The target was a K channel tetramerization domain-containing protein from Bilateria.

Target sequence: MSEERSMVNVLVNVCRFSTSRNTLLWDKSSFFSVLLSGRIPSCKDEEGAYFIDRDPTVFAFILNYLRTGELNLVGIDPVTLKNEAQFYGLDSLGF

Starting antibody Fv, with each chain numbered sequentially: VH: QVQLQQPGTELVKPGASVKLSCKASGYTFTKSNSHWVKQRPGQGLEWIGHIHADRGYINYNEKFKRMATLTVDKSSSTAYMQLSSLTSEDSAVYYCARTSEKIPIAMYYWGQGTSVTVSS VL: EIQMTQTTSSLSASLGDRVTISCRASQDISKVLNWYQQKPDGTVKLLIYYTDKLASGVPSRFSGSGSGTDYSLTISNLEQEDIATYFCQQVYNSQRTFGGGTKLEIK

The two are predicted to dock like this:
Amino acid sequence: MSEERSMVNVLVNVCRFSTSRNTLLWDKSSFFSVLLSGRIPSCKDEEGAYFIDRDPTVFAFILNYLRTGELNLVGIDPVTLKNEAQFYGLDSLGF
Amino acid sequence: QVQLQQPGTELVKPGASVKLSCKASGYTFTKSNSHWVKQRPGQGLEWIGHIHADRGYINYNEKFKRMATLTVDKSSSTAYMQLSSLTSEDSAVYYCARTSEKIPIAMYYWGQGTSVTVSS
Amino acid sequence: EIQMTQTTSSLSASLGDRVTISCRASQDISKVLNWYQQKPDGTVKLLIYYTDKLASGVPSRFSGSGSGTDYSLTISNLEQEDIATYFCQQVYNSQRTFGGGTKLEIK
């Protein structure tokens, strides 16, 4: 089975997100590259979802950007998004 | 140094189609968006749409959705825009532009534009 | 639909002047606004992104400001090479709307 298409579950606060490994790893400099590497300890729930103690509303915008490469800022404060992008180490999402 | 090469002129007949090219060099073609912009003589800039080379995601301005088709050829680092069913109102300069790797909100690099003339 | 209005279509100024070009959005765009310069030969380049951030290689005499619906581009110490048309663009939503442009001429 290709690891690139395997499903990854992420629990951000109380919100569960499912996506592909390929989507999360699109930016090689990101927090997700380290998280999915297995080289450092990660917090997981009983079902294996990676836990992230951050704002899930902002994470939804981050994930959509990773999926599409499009940045639509309607409904989010751009400064808040920028600060969260820095936490996730997203070099490609600067402004 | 990012450079975007566009042909200088295209002559087409009404009702025909044209496929405009934009070849990028110096570069990370797959990690940024290719944008297209129209400018009629003596007029302002209109955004047509963009395509992300790596993701394949395409977004069009509704005004151009029925006549413009965006594609990319990753192996040649070339973006294309096909314009169909051309009329005299489509005579314009068409620019390609690209975002940088780190600033997705701005058209950072621009081609010199292709002047398309539609005449009977 | 977000509309961008540059009410001044043409502006004349003298070398050394400080000029300000205005751009108004039809709704709050949260500072997600760019400025572009188009030289008379048709060459276009990015000047400013995100209201006030200078693009690489842009002289510091260019600056941007604004918030909400009202934005401006300021050119200090006007030089001959600044003869151009200046366009704002919102990128708050995916429509990426340009203003109508302001043509700057030297007296």

Every structure and binding change here was predicted by computation, and none was observed experimentally.

We began with heavy-chain R55→K + E101→D + K102→H, and what followed was a predicted gain in binding. In CDR-H2, K55 kept the arginine's packing on target W26 and T68 and its hydrogen bond to the L66 backbone, while adding contact with R67. In CDR-H3, H102 kept a backbone bond to target G94 and added a bond to the D91 backbone, but D101 stayed peripheral. Heavy-chain K31 also settled against target W26 and D27. No single edit could take the credit, and all three entered the reference, our best design so far.

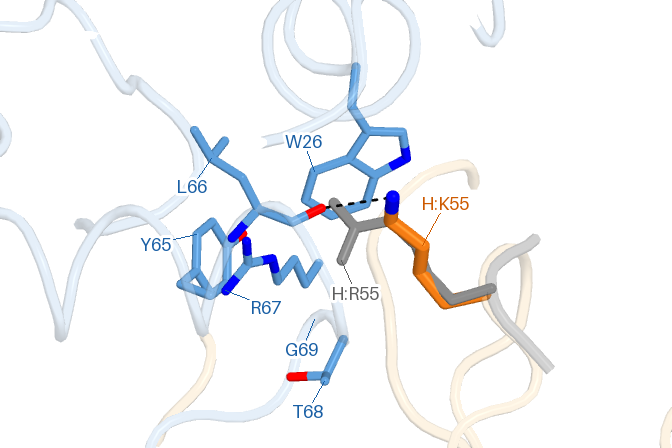
Heavy-chain R55→K near target W26, L66, R67 and T68, with the old side chain gray, the new one orange and the target's residues blue. Here and below, any dashes link polar atoms that lie close in one sampled model; the text counts only contacts that most of the models share.

The predicted affinity of heavy-chain Y57→V + light-chain R96→Y came out far behind the reference. Heavy-chain Y57 had rested on target T68 and E70, whereas the short valine only grazed T68. Light-chain Y96 replaced a salt bridge to target E70 with a hydrogen bond. Either loss could have mattered.

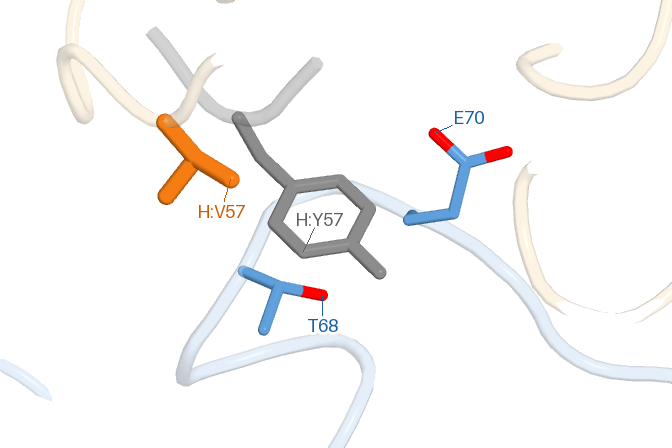
Heavy-chain Y57→V beside target T68 and E70.

Heavy-chain N33→T + light-chain Y92→R also fell far short of the reference in predicted binding. Heavy-chain N33 had scarcely met target G69, but Y92, in CDR-L3, had packed on target L73 and V74, a nonpolar surface that may suit arginine poorly. The variant could not be placed reliably, so its contacts remained unknown.

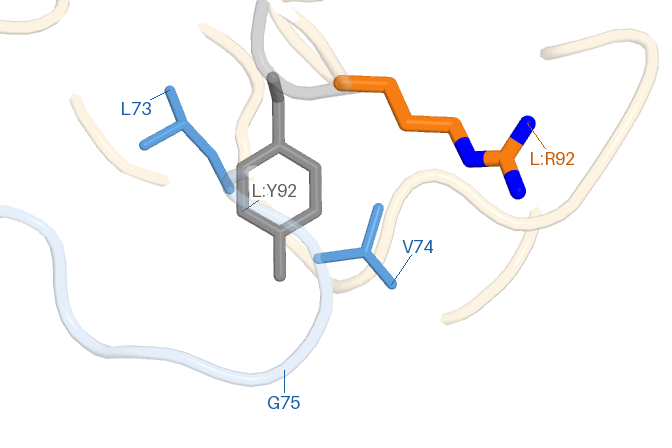
Light-chain Y92→R near target L73, V74 and G75.

The heavy-chain D54→F + light-chain V32→W variant was modelled as much the weaker binder, again without a trustworthy structure. Phenylalanine could not supply the aspartate's hydrogen bond to target W26, and tryptophan may have been too bulky where valine had fitted against target L73 and P78.

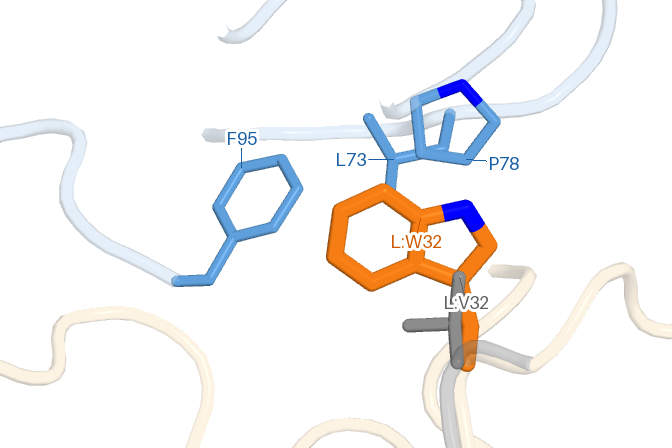
Light-chain V32→W, laid onto the earlier design's pose, with target L73, P78 and F95.

Carrying heavy-chain Y57→H + light-chain S30→Y, the antibody was predicted to bind better than the reference. Heavy-chain H57 preserved ring packing on target T68 and E70 and added a hydrogen bond to E70. That glutamate also gained a bond from heavy-chain N59, though it lost its links to heavy-chain H50 and light-chain R96. In CDR-L1, Y30 offered target P78 a ring in place of a small serine. Both edits were carried forward.

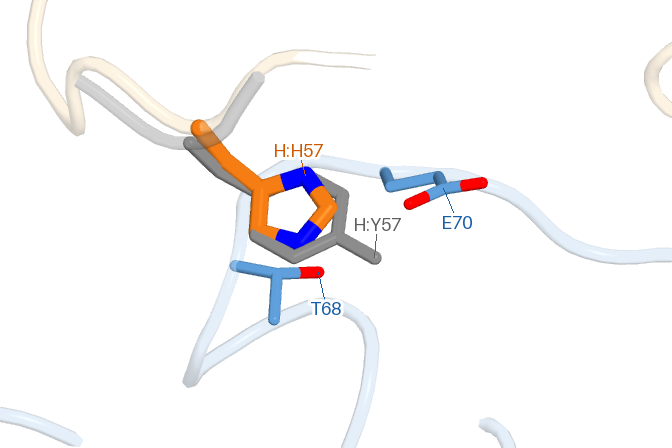
Heavy-chain Y57→H beside target T68 and E70.

Next came heavy-chain D54→T + light-chain Y49→L + Y50→R, computed to bind far more loosely than the reference. Heavy-chain T54 lost the hydrogen bond to target W26. Light-chain framework position 49 remained marginal, and R50, in CDR-L2, still lay against target F95, now with a charged side chain. Both replacements of heavy-chain D54 had accompanied large losses, suggesting that its bond mattered, although neither was tested alone.

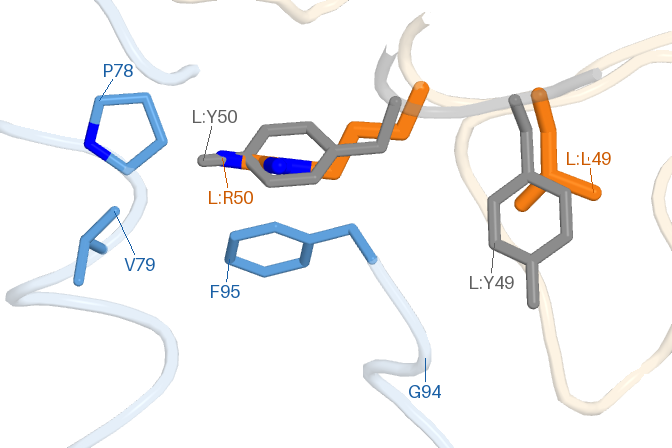
Light-chain Y49→L + Y50→R near target P78, V79, G94 and F95.

The edits heavy-chain K55→R + H57→F brought a predicted impairment. F57 still packed on target T68 and E70 but had no polar group to bond to the glutamate. R55 moved its backbone partner from target L66 to R67, and heavy-chain K31 lost its contacts with target W26 and D27.

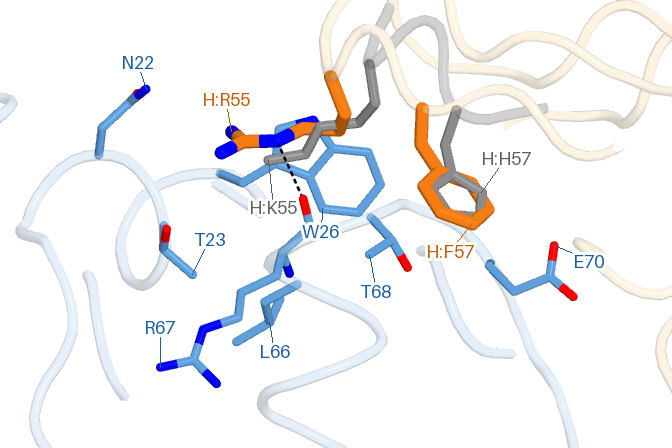
Heavy-chain K55→R + H57→F with target W26, L66, R67, T68 and E70.

Set against the reference, heavy-chain K55→Y + N59→D + light-chain Y30→F came out far behind in predicted affinity. Heavy-chain Y55 engaged target W26 and L66 but gave up packing on R67 and T68, while light-chain F30 stayed on target P78. The likeliest culprit was heavy-chain D59, which turned a hydrogen bond with target E70 into a close meeting of negative charges.

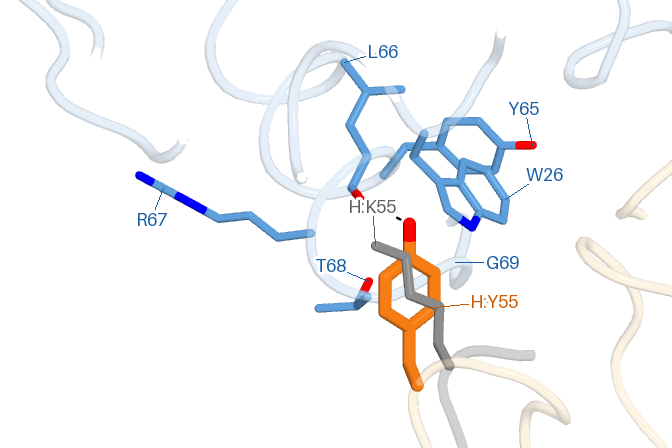
Heavy-chain K55→Y near target W26, L66, R67 and T68.

Heavy-chain I103→D + light-chain N93→S outperformed the reference in the prediction. The isoleucine had only brushed target S92 and G94, whereas the aspartate packed on F95. Light-chain S93 remained peripheral. Elsewhere, heavy-chain N33 regained a bond to the target G69 backbone, and heavy-chain H50 and N59 packed on target E70. An aspartate beside phenylalanine hardly explained the gain, so these indirect changes may have contributed. This variant became the reference.

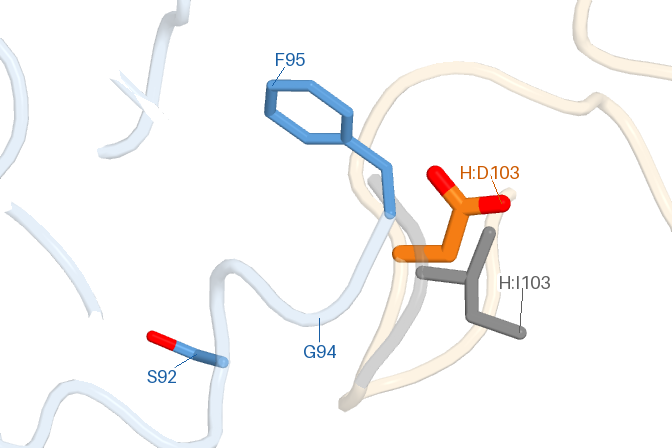
Heavy-chain I103→D near target S92, G94 and F95.

Built from it, heavy-chain H102→F + light-chain Y30→F + Y92→H was the weaker binder by prediction. Both phenylalanines preserved the existing contacts. In this reference, however, light-chain Y92 made additional hydrogen bonds to the backbone of target L73, G75 and I76 and reached P78. The shorter histidine kept only the backbone-to-backbone bond with L73 and the packing on L73 and V74, a plausible source of the loss.

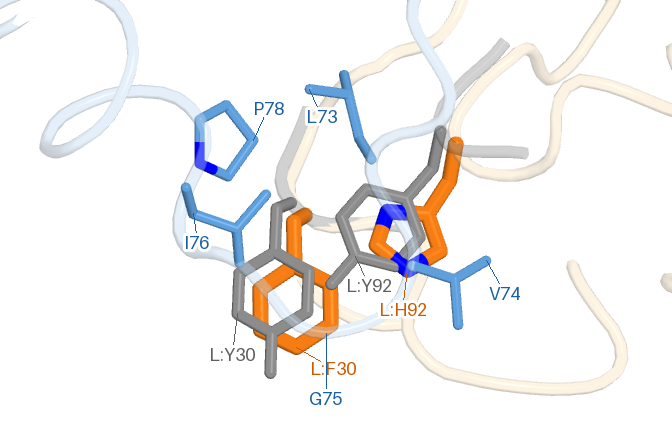
Light-chain Y92→H + Y30→F with target L73, V74, G75, I76 and P78.

With heavy-chain K55→R + H102→K, the antibody was expected to bind about as well as the reference, which we kept. R55 bonded to the backbone of target L66 and R67, and K102 retained the backbone bond to target G94. Heavy-chain K31 again lost its contacts with target W26 and D27, at no evident net cost. This hinted that the earlier K55→R + H57→F loss owed more to the phenylalanine.

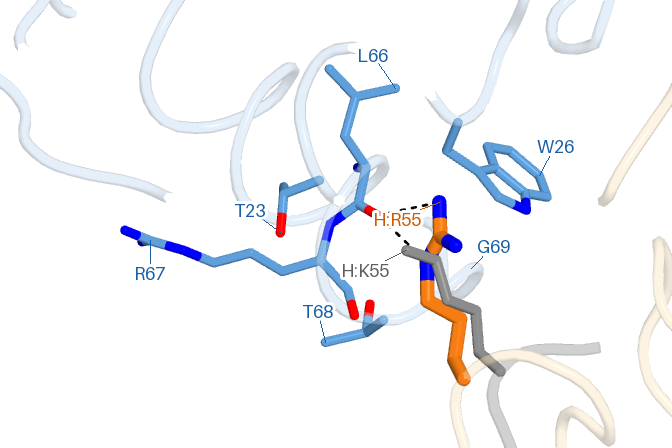
Heavy-chain K55→R near target W26, L66, R67 and T68.

Then we had heavy-chain H102→W + light-chain Y92→V, a far looser binder by computation. No dependable structure emerged. Valine lacked the length and hydroxyl of the tyrosine that had spanned target L73 to P78, though the bulky tryptophan near target G94 could also have been responsible.

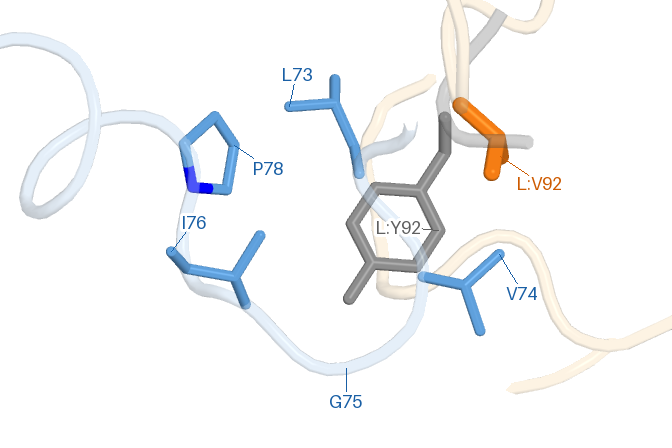
Light-chain Y92→V with target L73, V74, G75, I76 and P78.

Heavy-chain K55→R + H102→R + D103→N had essentially no net effect on predicted binding. R55 still held target W26, T68 and the L66 backbone, R102 bonded to target G94 through its own backbone, and N103 packed on target F95. The negative charge at heavy-chain 103 therefore seemed dispensable.

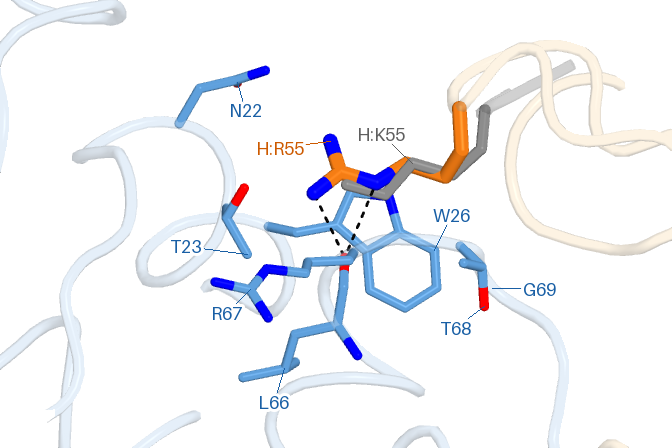
Heavy-chain K55→R beside target W26, L66, R67 and T68.

The modelled affinity of light-chain Y30→P + V32→T came out about even with the reference. Both new residues packed on target P78. T32 lost contact with target L73, but heavy-chain I105 shifted there from target F95, perhaps compensating. Light-chain 30 apparently did not require an aromatic ring.

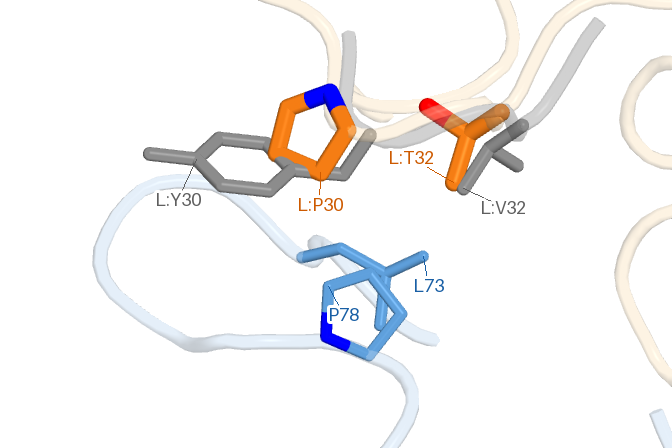
Light-chain Y30→P + V32→T near target L73 and P78.

Heavy-chain D103→N + I105→L roughly matched the reference in predicted binding, and was not carried forward. N103 stayed on target F95, and leucine covered target L71 and F95 as isoleucine had, as one might expect of similarly sized hydrophobic side chains.

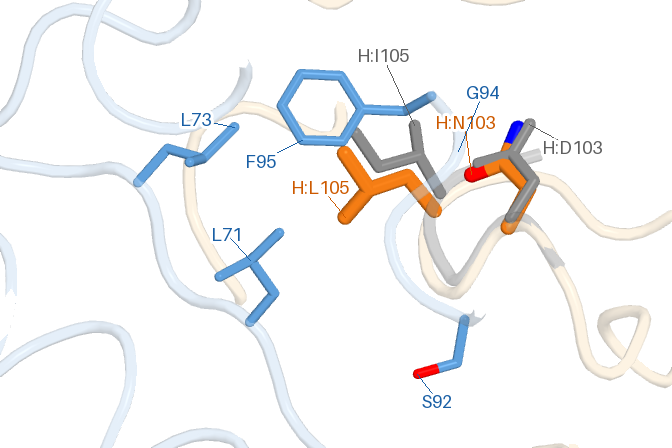
Heavy-chain D103→N + I105→L near target L71, G94 and F95.

The best design overall thus carried heavy-chain R55→K + Y57→H + E101→D + K102→H + I103→D and light-chain S30→Y + N93→S. It was predicted to bind far better than the start, with a confidently modelled interface.

Its sequence was: VH: QVQLQQPGTELVKPGASVKLSCKASGYTFTKSNSHWVKQRPGQGLEWIGHIHADKGHINYNEKFKRMATLTVDKSSSTAYMQLSSLTSEDSAVYYCARTSDHDPIAMYYWGQGTSVTVSS VL: EIQMTQTTSSLSASLGDRVTISCRASQDIYKVLNWYQQKPDGTVKLLIYYTDKLASGVPSRFSGSGSGTDYSLTISNLEQEDIATYFCQQVYSSQRTFGGGTKLEIK

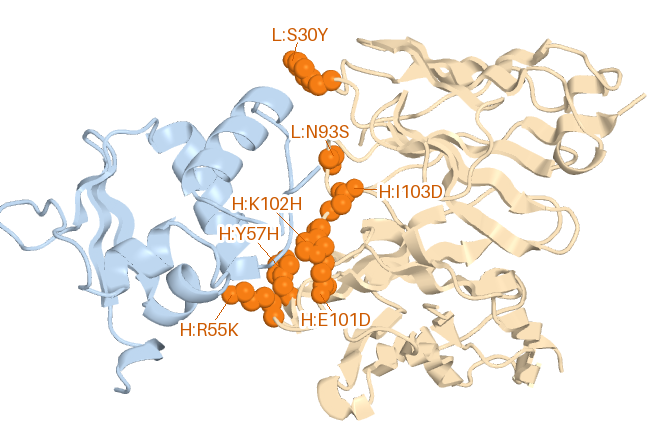
The whole final complex, with the target pale blue, the binder pale orange and side chains differing from the start as orange spheres.

So what did this target want? With edits always grouped, the lessons remained inferences. Around target W26 and L66 to E70, the predictions favored aspartate at heavy-chain 54, lysine or arginine at 55, a ring able to hydrogen-bond at 57, and a neutral hydrogen-bond donor at 59. Along target L73 to P78, they favored tyrosine at light-chain 92, since every replacement accompanied a loss, and a compact residue at light-chain 32. Near target L71, G94 and F95, they accepted histidine, lysine or arginine at heavy-chain 102, aspartate or asparagine at 103, and isoleucine or leucine at 105. They argued against placing negative charge beside target E70, crowding light-chain 32, or giving up the side-chain hydrogen bonds of heavy-chain D54 and light-chain Y92.